The target is a translation elongation factor EFTu/EF1A C-terminal domain-containing protein from an unclassified Pseudomonas.

Target sequence, possibly a single domain of the protein: MTTVEAEVTFLAPEQGGRQLGPLLDNQRYRPHLRVPPDPSMLGVEFVAGPEGQSPFGVPVLATIRFVYEPDVSYAALRSGCRFEILEGARMVGYGTVVQRGET

Starting nanobody, numbered sequentially along the chain: EVQLVESGGGQVETGGSLRLSCQASGSLAEFDLAAWFRQRPGKEREFVATISNDGSVTTYGSSVKGRFTISRDNAKSTVYLQMNSLKPEDTAVYYCYASKGFDISWGQGTQVTVSS

Backbone model:
Amino acid sequence: MTTVEAEVTFLAPEQGGRQLGPLLDNQRYRPHLRVPPDPSMLGVEFVAGPEGQSPFGVPVLATIRFVYEPDVSYAALRSGCRFEILEGARMVGYGTVVQRGET
Amino acid sequence: EVQLVESGGGQVETGGSLRLSCQASGSLAEFDLAAWFRQRPGKEREFVATISNDGSVTTYGSSVKGRFTISRDNAKSTVYLQMNSLKPEDTAVYYCYASKGFDISWGQGTQVTVSS
Repeated sequence: MTTVEAEVTFLAPEQGGRQLGPLLDNQRYRPHLRVPPDPSMLGVEFVAGPEGQSPFGVPVLATIRFVYEPDVSYAALRSGCRFEILEGARMVGYGTVVQRGET
Repeated sequence: EVQLVESGGGQVETGGSLRLSCQASGSLAEFDLAAWFRQRPGKEREFVATISNDGSVTTYGSSVKGRFTISRDNAKSTVYLQMNSLKPEDTAVYYCYASKGFDISWGQGTQVTVSS
């Protein structure tokens, strides 16, 4: 399973984000990533990150797993790639890939 | 342009301790996030520890949790990695990573060798 290490920042509720920061370390948070201008929504799972509710407006480091390989291409998510974090049509955060690994 | 300089690597016996330092300069002197990664022989570079700009959020890789401590001294633009209870499996080149906004950088790496 392919993973990336990424910096991620979650939007505050007043910016249209979540009411509570997601838990990133319990393998239950499965949003989509989008790499503008490509409209494709890339299903992912967060598998590691800070303990407890993620802060708003503060970058944290997270580990993200690509869920739908090989049927969905994640090739755009390489080191330095900037991406949006979506829940449905709602942008709840953004990030940058730090490095790409294989597990 | 080199904005991150690691130091403190070296050779140490199993069970020993080392403290790594990473000095940030230029646009990264007031970094938003810093982290340590390492590359063990024959392995890909892996996450070790990260710390937020105010120090309130720290995260550790499972293999080092409880043994390593990341900290920062913002007055010196420095991030530290205190490594205790070292094992031969901790032998690696350790890299500092830091970012501020869109400015990101990696250090050149410092070698840590843990002898049995």

All structures and outcomes described here are computed predictions, and none has been checked by measurement.

## Trial 1: positions 57 and 100

The binder substitutions Val57Ile in CDR2 and Lys100Arg in CDR3 together give a much higher predicted affinity than the starting design. Val57 rests against the target's Pro50. Isoleucine, longer by one carbon, keeps that contact and also reaches Pro55. Both prolines lie in target loops, and their rings offer nonpolar surface that suits an aliphatic side chain. At position 100, neither lysine nor arginine holds a lasting contact with the target.

The wider hydrophobic contact is a plausible source of the gain, but the two substitutions arrive together and neither can take the credit alone. Both are carried forward, and this variant becomes the current lead.

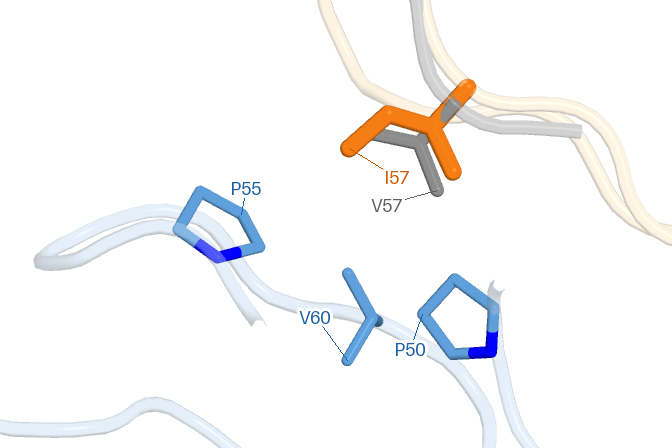
Val57Ile near the target's Pro50, Pro55 and Val60, with the old side chain in gray, the new one in orange and target residues in blue. These views use one predicted model apiece and draw its polar contacts as dashes; the text counts only contacts that most of the models share.

## Trial 2: positions 33 and 56

Combining Leu33Ile in CDR1 with Ser56Ala in CDR2 is expected to reduce affinity sharply. In the current lead, the binder's Leu33 lies against the target's Glu7, Pro59 and Val60, while Ser56 has no consistent partner. The variant cannot be placed reliably on the target, so there are no new contacts to compare.

Isoleucine has the same volume as leucine but branches closer to the backbone, which could spoil a close fit. The loss of the serine hydroxyl may also matter, and this trial cannot separate the two effects. Neither substitution is kept.

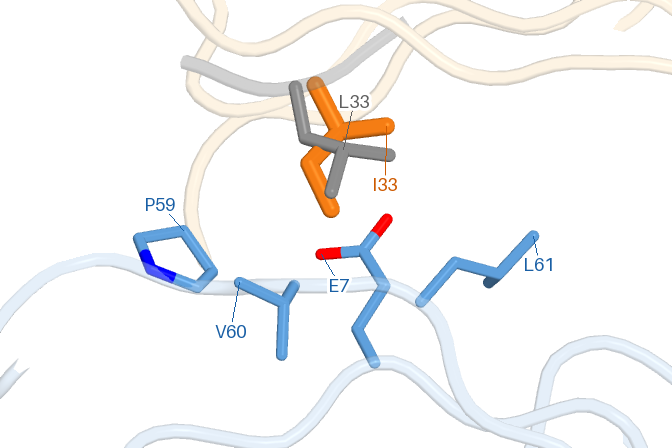
Leu33Ile with the target's Glu7, Pro59, Val60 and Leu61.

## Trial 3: position 33

With Leu33Met alone, predicted affinity is far lower. The binder's leucine touches Glu7, Pro59 and Val60 of the target, whereas the methionine variant yields no dependable binding mode. Methionine is hydrophobic too, but it is longer, unbranched and more flexible. This suggests that the site depends on leucine's shape as well as its nonpolar character. Leu33 stays.

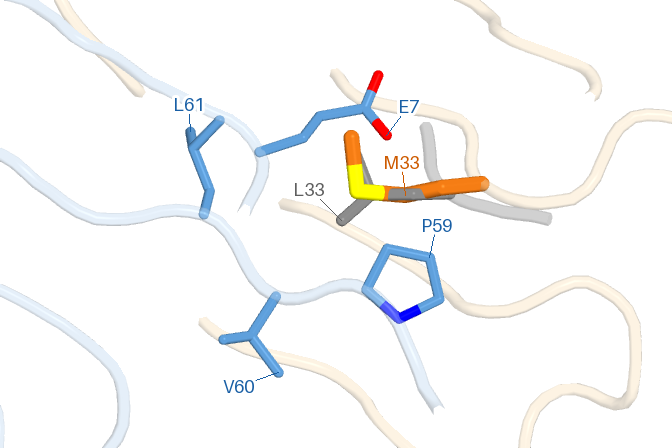
Leu33Met beside the target's Glu7, Pro59, Val60 and Leu61.

## Trial 4: position 102

Phe102Leu, in the binder's CDR3, is inferior to the current lead by the score. Phenylalanine lies against Arg82 and Tyr94, both on target strands. Leucine retains the Arg82 contact but no longer reaches Tyr94.

A flat aromatic ring can pack against a tyrosine and interact favorably with an arginine's guanidinium group. The smaller, aliphatic leucine probably serves this pair less well, and the lead keeps Phe102.

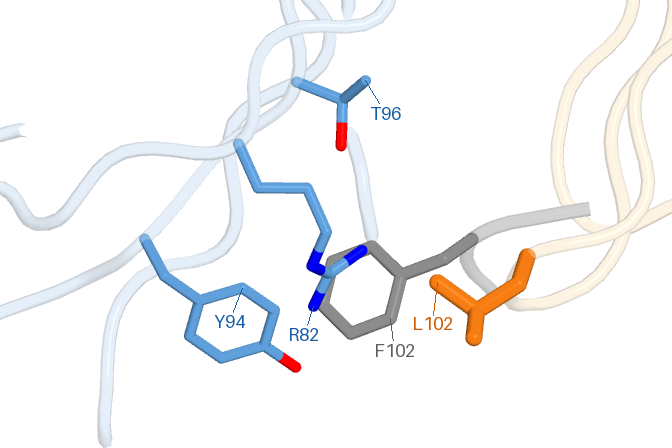
Phe102Leu with the target's Arg82, Tyr94 and Thr96.

## Trial 5: position 30

Glu30Arg reverses a charge in the binder's CDR1 and is expected to enhance affinity. Neither side chain makes a persistent contact with the target, so direct contacts do not explain the gain. The target has several acidic residues around the site, including Glu5, Glu7 and Glu51, and a more positive binder might benefit at long range. An effect on the shape of CDR1 is also possible. Arg30 joins the current lead.

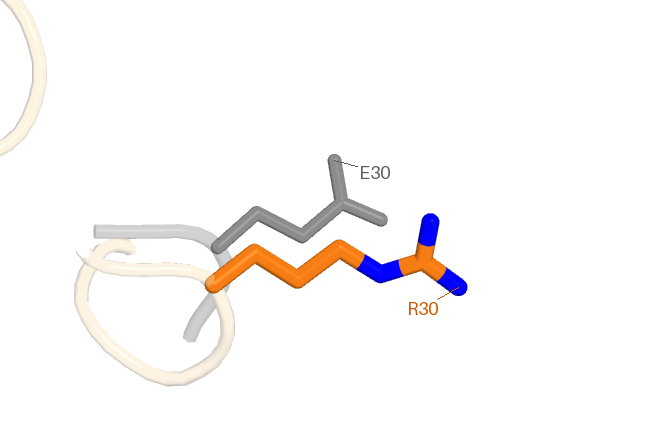
Glu30Arg, with no target residue close enough to be drawn.

## Trial 6: position 33

Leu33Glu lowers predicted affinity by a wide margin. In the current lead, the binder's Leu33 now contacts the target's Glu7, Val60 and Leu61. With glutamate there, the placement of the binder becomes uncertain.

A carboxylate at this position would face two hydrophobic side chains and another negative charge. The cost of shedding its water and repulsion from Glu7 could both add to the loss of leucine's packing. The substitution is dropped.

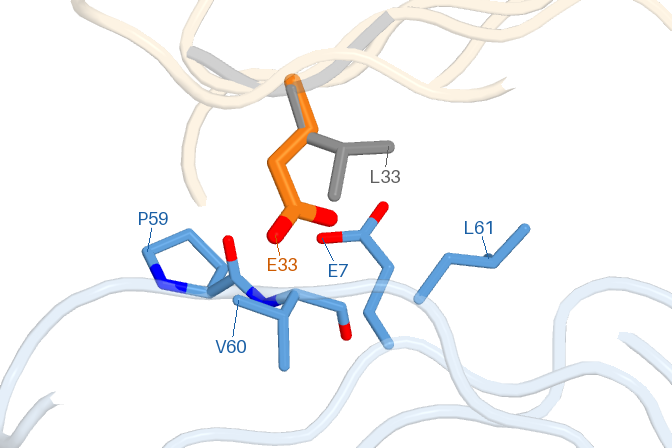
Leu33Glu, laid onto the earlier design's pose, near the target's Glu7, Pro59, Val60 and Leu61.

## Trial 7: position 97

After Tyr97Phe, at the base of the binder's CDR3, predicted affinity is essentially unchanged. Tyrosine forms a hydrogen bond with the target's Glu7 and packs against both Glu7 and Val98. Phenylalanine lacks the hydroxyl and keeps only the Val98 contact.

The hydrogen bond therefore seems to add little on balance, perhaps because water can satisfy the same groups. The ring's contact with Val98 may be the more useful part. With no gain, the lead retains Tyr97.

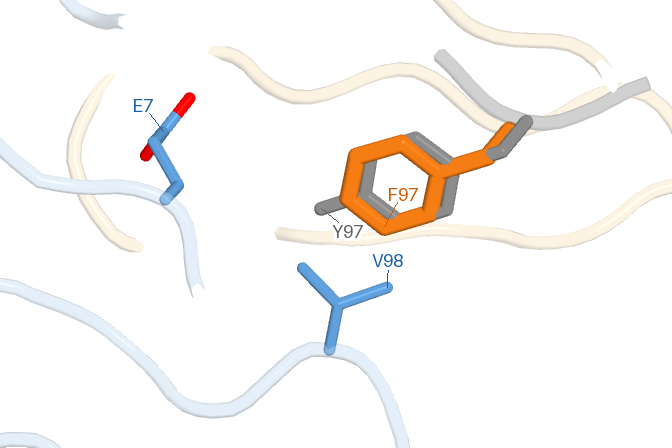
Tyr97Phe with the target's Glu7 and Val98.

## Trial 8: position 104

Ile104Gly removes a side chain from the binder's CDR3, and the variant is superior by the score. Isoleucine only grazes the target's Glu7, and glycine has no regular contact with the target. The binder's Tyr97 also stops packing against Glu7.

Since contacts are only lost, they offer no direct explanation. Glycine may let the loop adopt a more favorable conformation, or it may remove unhelpful hydrophobic bulk from beside a charged group. Gly104 is carried into the current lead.

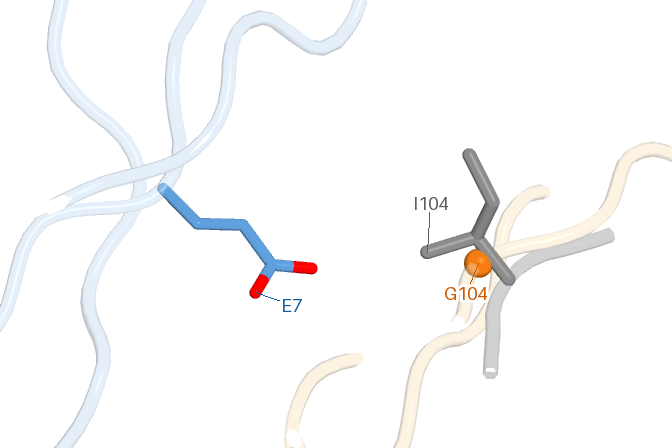
Ile104Gly next to the target's Glu7.

## Trial 9: position 99

Ser99His, also in CDR3, is expected to reduce affinity substantially. The binder's Ser99 forms a hydrogen bond with the target's Glu7, while histidine merely presses against that residue. Other binder contacts shift as well: Leu33 loses Glu7 and gains Pro59, and Ile57 gains Val60.

A small hydroxyl appears well placed to reach the carboxylate. The bulkier imidazole forms no equivalent bond and may nudge the binder out of position, and the new contacts evidently do not compensate. Ser99 is retained.

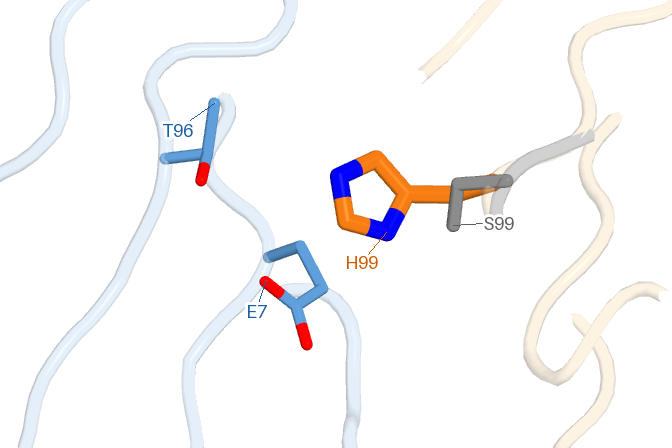
Ser99His with the target's Glu7 and Thr96.

## Trial 10: positions 33 and 102

Predicted affinity falls steeply when Leu33Trp is paired with Phe102Ile. In the current lead, Leu33 meets the target's Glu7, Val60 and Leu61, and Phe102 meets Arg82 and Tyr94. The double variant has no trustworthy bound arrangement.

Tryptophan may be too large for the space leucine fills, and isoleucine gives up the aromatic ring at 102. Earlier single substitutions at both positions were unfavorable, so either change could contribute. Both are discarded.

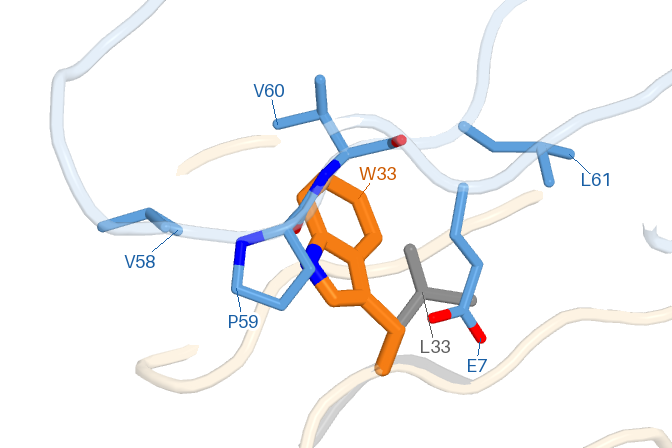
Leu33Trp, laid onto the earlier design's pose, with the target's Glu7, Val58, Pro59, Val60 and Leu61.

## Trial 11: position 33

Leu33Lys is far inferior to the current lead by the score. Leucine's contacts with the target's Glu7, Val60 and Leu61 give way to a complex too uncertain to interpret.

Lysine could in principle pair with Glu7, but no such benefit appears. Both signs of charge have now fared badly here, as has neutral methionine. The loss of leucine's compact nonpolar fit is thus a likelier common cause than any particular charge interaction. The lead is unchanged.

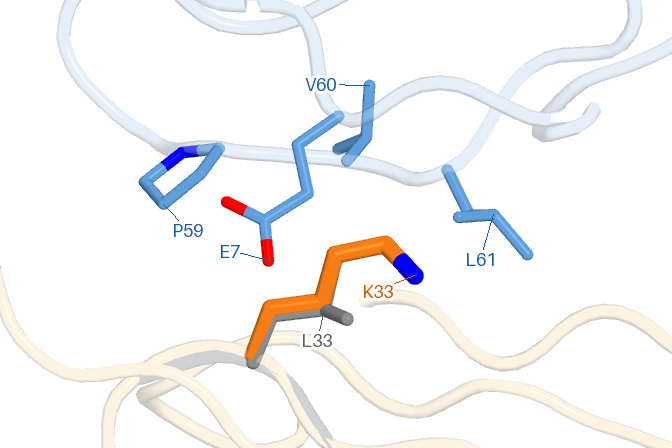
Leu33Lys, laid onto the earlier design's pose, beside the target's Glu7, Pro59, Val60 and Leu61.

## Trial 12: positions 33 and 57

Leu33Ile together with Ile57Val, which restores the starting residue at 57, gives a much lower predicted affinity. The binder's Ile33 touches the same target residues as leucine: Glu7, Val60 and Leu61. At position 57, the lead's isoleucine contacts Pro55, while valine contacts Pro50 and Val60 instead.

These contacts do not readily account for so large a drop. Ile33 may fit less well despite having the same neighbors, and the reach to Pro55 may be valuable. Both readings agree with trials 1 and 2, but neither substitution has been tested alone. Leu33 and Ile57 remain in the lead.

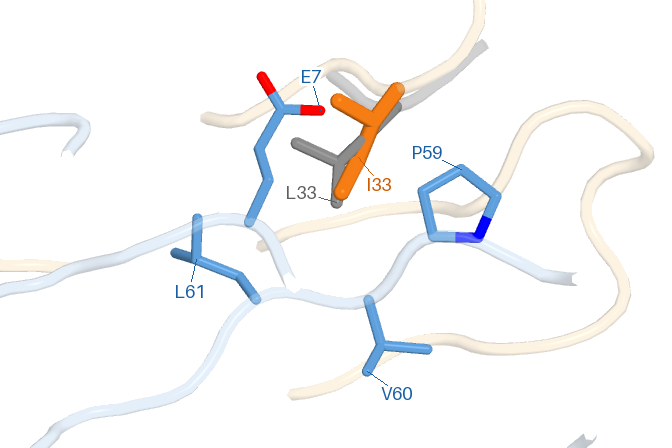
Leu33Ile among the target's Glu7, Pro59, Val60 and Leu61.

## Trial 13: position 50

Thr50Tyr, in the binder's CDR2, is expected to reduce affinity. Threonine sits against the target's Leu61. Tyrosine keeps that contact, adds one with Val60 and forms a hydrogen bond to the backbone of Pro59. Meanwhile, the binder's Leu33 loses Leu61 and picks up Pro59.

Position 50 gains contacts, yet the design as a whole fares worse. One possible reason is that the large ring intrudes on the patch used by Leu33 and disturbs its fit. Thr50 stays.

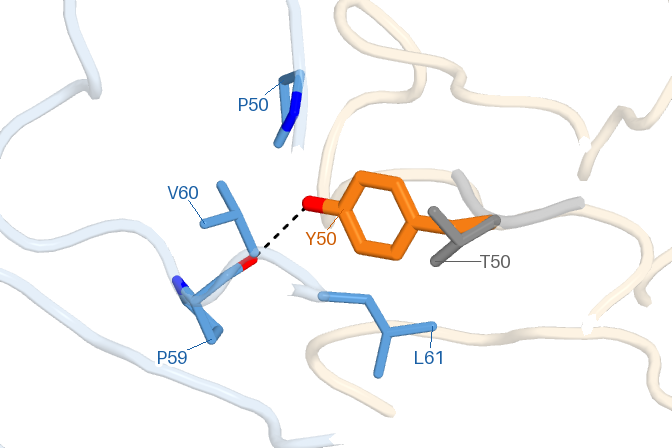
Thr50Tyr with the target's Pro50, Pro59, Val60 and Leu61.

## Trial 14: positions 33 and 99

The pair Leu33Phe and Ser99Gly leaves predicted affinity far below that of the current lead. In the lead, Leu33 packs against the target's Glu7, Val60 and Leu61, and Ser99 forms a hydrogen bond with Glu7. No convincing complex emerges for the variant.

Phenylalanine puts a wider, rigid ring in leucine's place, and glycine removes the hydroxyl that bonds to Glu7. Either could be harmful, and their effects cannot be told apart here. Neither is carried forward.

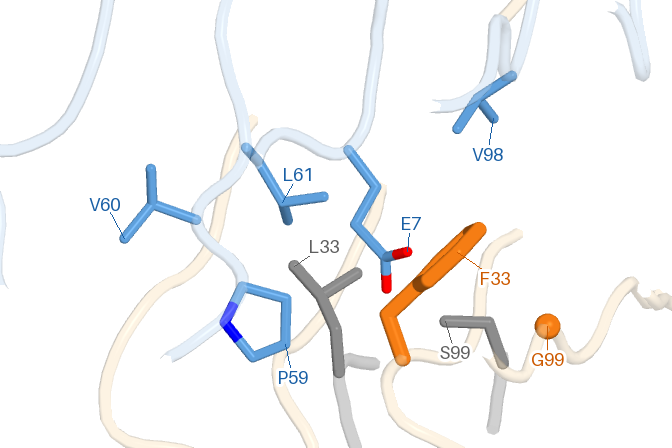
Leu33Phe and Ser99Gly with the target's Glu7, Pro59, Val60, Leu61 and Val98.

## Trial 15: position 50

With Thr50Ile, the design is greatly inferior by the score. The binder's threonine contacts the target's Leu61, but the isoleucine variant has no well-defined position on the target.

Isoleucine keeps threonine's branching while adding bulk and losing the hydroxyl. Both replacements tried here are larger than threonine, which suggests limited room. Size cannot be the whole explanation, because the still larger tyrosine does less harm, so shape or polarity probably matters too. The lead keeps Thr50.

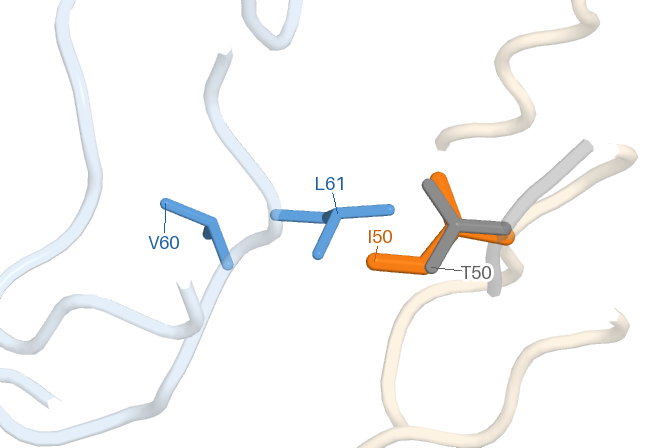
Thr50Ile beside the target's Val60 and Leu61.

## Trial 16: position 33

Leu33Asn is expected to cause a large loss of affinity. The binder's leucine packs against Glu7, Val60 and Leu61 of the target, while the asparagine variant cannot be positioned with confidence.

Asparagine branches at the same point as leucine but ends in a polar amide, a poor partner for valine and leucine. Taken with the methionine result, this suggests that the site needs both leucine's shape and its hydrophobicity. The substitution is not adopted.

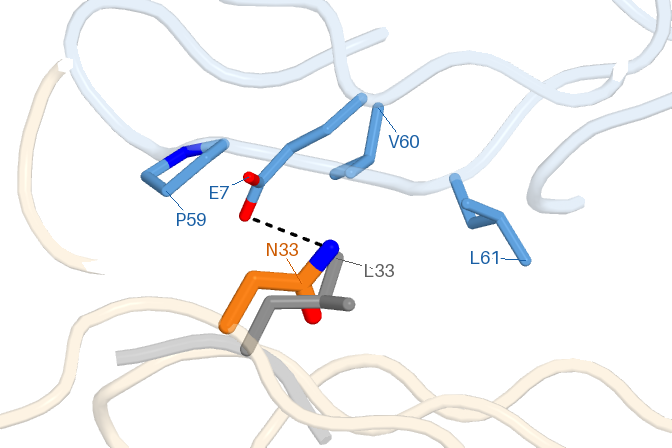
Leu33Asn with the target's Glu7, Pro59, Val60 and Leu61.

## The resulting design

The best design overall is the lead established in trial 8, which carries Glu30Arg, Val57Ile, Lys100Arg and Ile104Gly. Its predicted affinity is much higher than that of the starting nanobody, and its interface is modelled with confidence.

Final sequence: EVQLVESGGGQVETGGSLRLSCQASGSLARFDLAAWFRQRPGKEREFVATISNDGSITTYGSSVKGRFTISRDNAKSTVYLQMNSLKPEDTAVYYCYASRGFDGSWGQGTQVTVSS

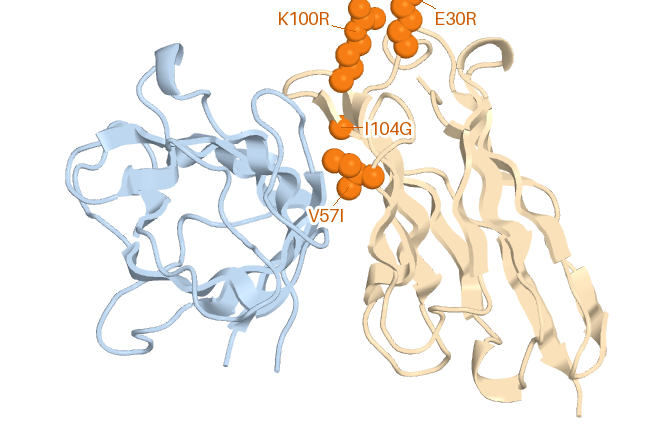
The whole final complex, with the target in pale blue, the binder in pale orange and the side chains that differ from the start as orange spheres.

## What this target wants from a binder

The predictions favor close, well-matched packing on the target's Val60 and Leu61. Leucine is the preferred residue at binder position 33, where it also touches Glu7. Methionine, glutamate, lysine and asparagine each bring a large predicted loss, as do the double variants containing isoleucine, phenylalanine or tryptophan there. Nearby, the small, polar Thr50 is favored over tyrosine or isoleucine. Isoleucine at 57 reaches the target's Pro55 and appears preferable to valine, though the evidence comes only from paired substitutions.

In CDR3, the predictions favor serine at 99 to form a hydrogen bond with Glu7, and an aromatic ring at 102 against Arg82 and Tyr94. Tyrosine and phenylalanine serve about equally at 97, against Val98. Glycine at 104 and arginine at 30 are favored without steady target contacts, while the separate contribution of Arg100 is unknown.

The binder's framework supplies the rest of the modelled interface. Phe37 packs against the target's Glu5, Val98 and Gln99, Phe47 against Leu61, and Trp106 against Val98. Arg45 forms hydrogen bonds with Gln99, Glu44 forms one with the backbone of Glu102, and Lys65 makes a salt bridge with Glu51. These positions are never varied, so their preferences are untested.

The changes that the predictions argue against are replacing Leu33, adding bulk at 50 or 99, and giving up the ring at 102. Extra contacts are not in themselves a sign of higher predicted affinity, particularly when they come with a shift in Leu33's packing.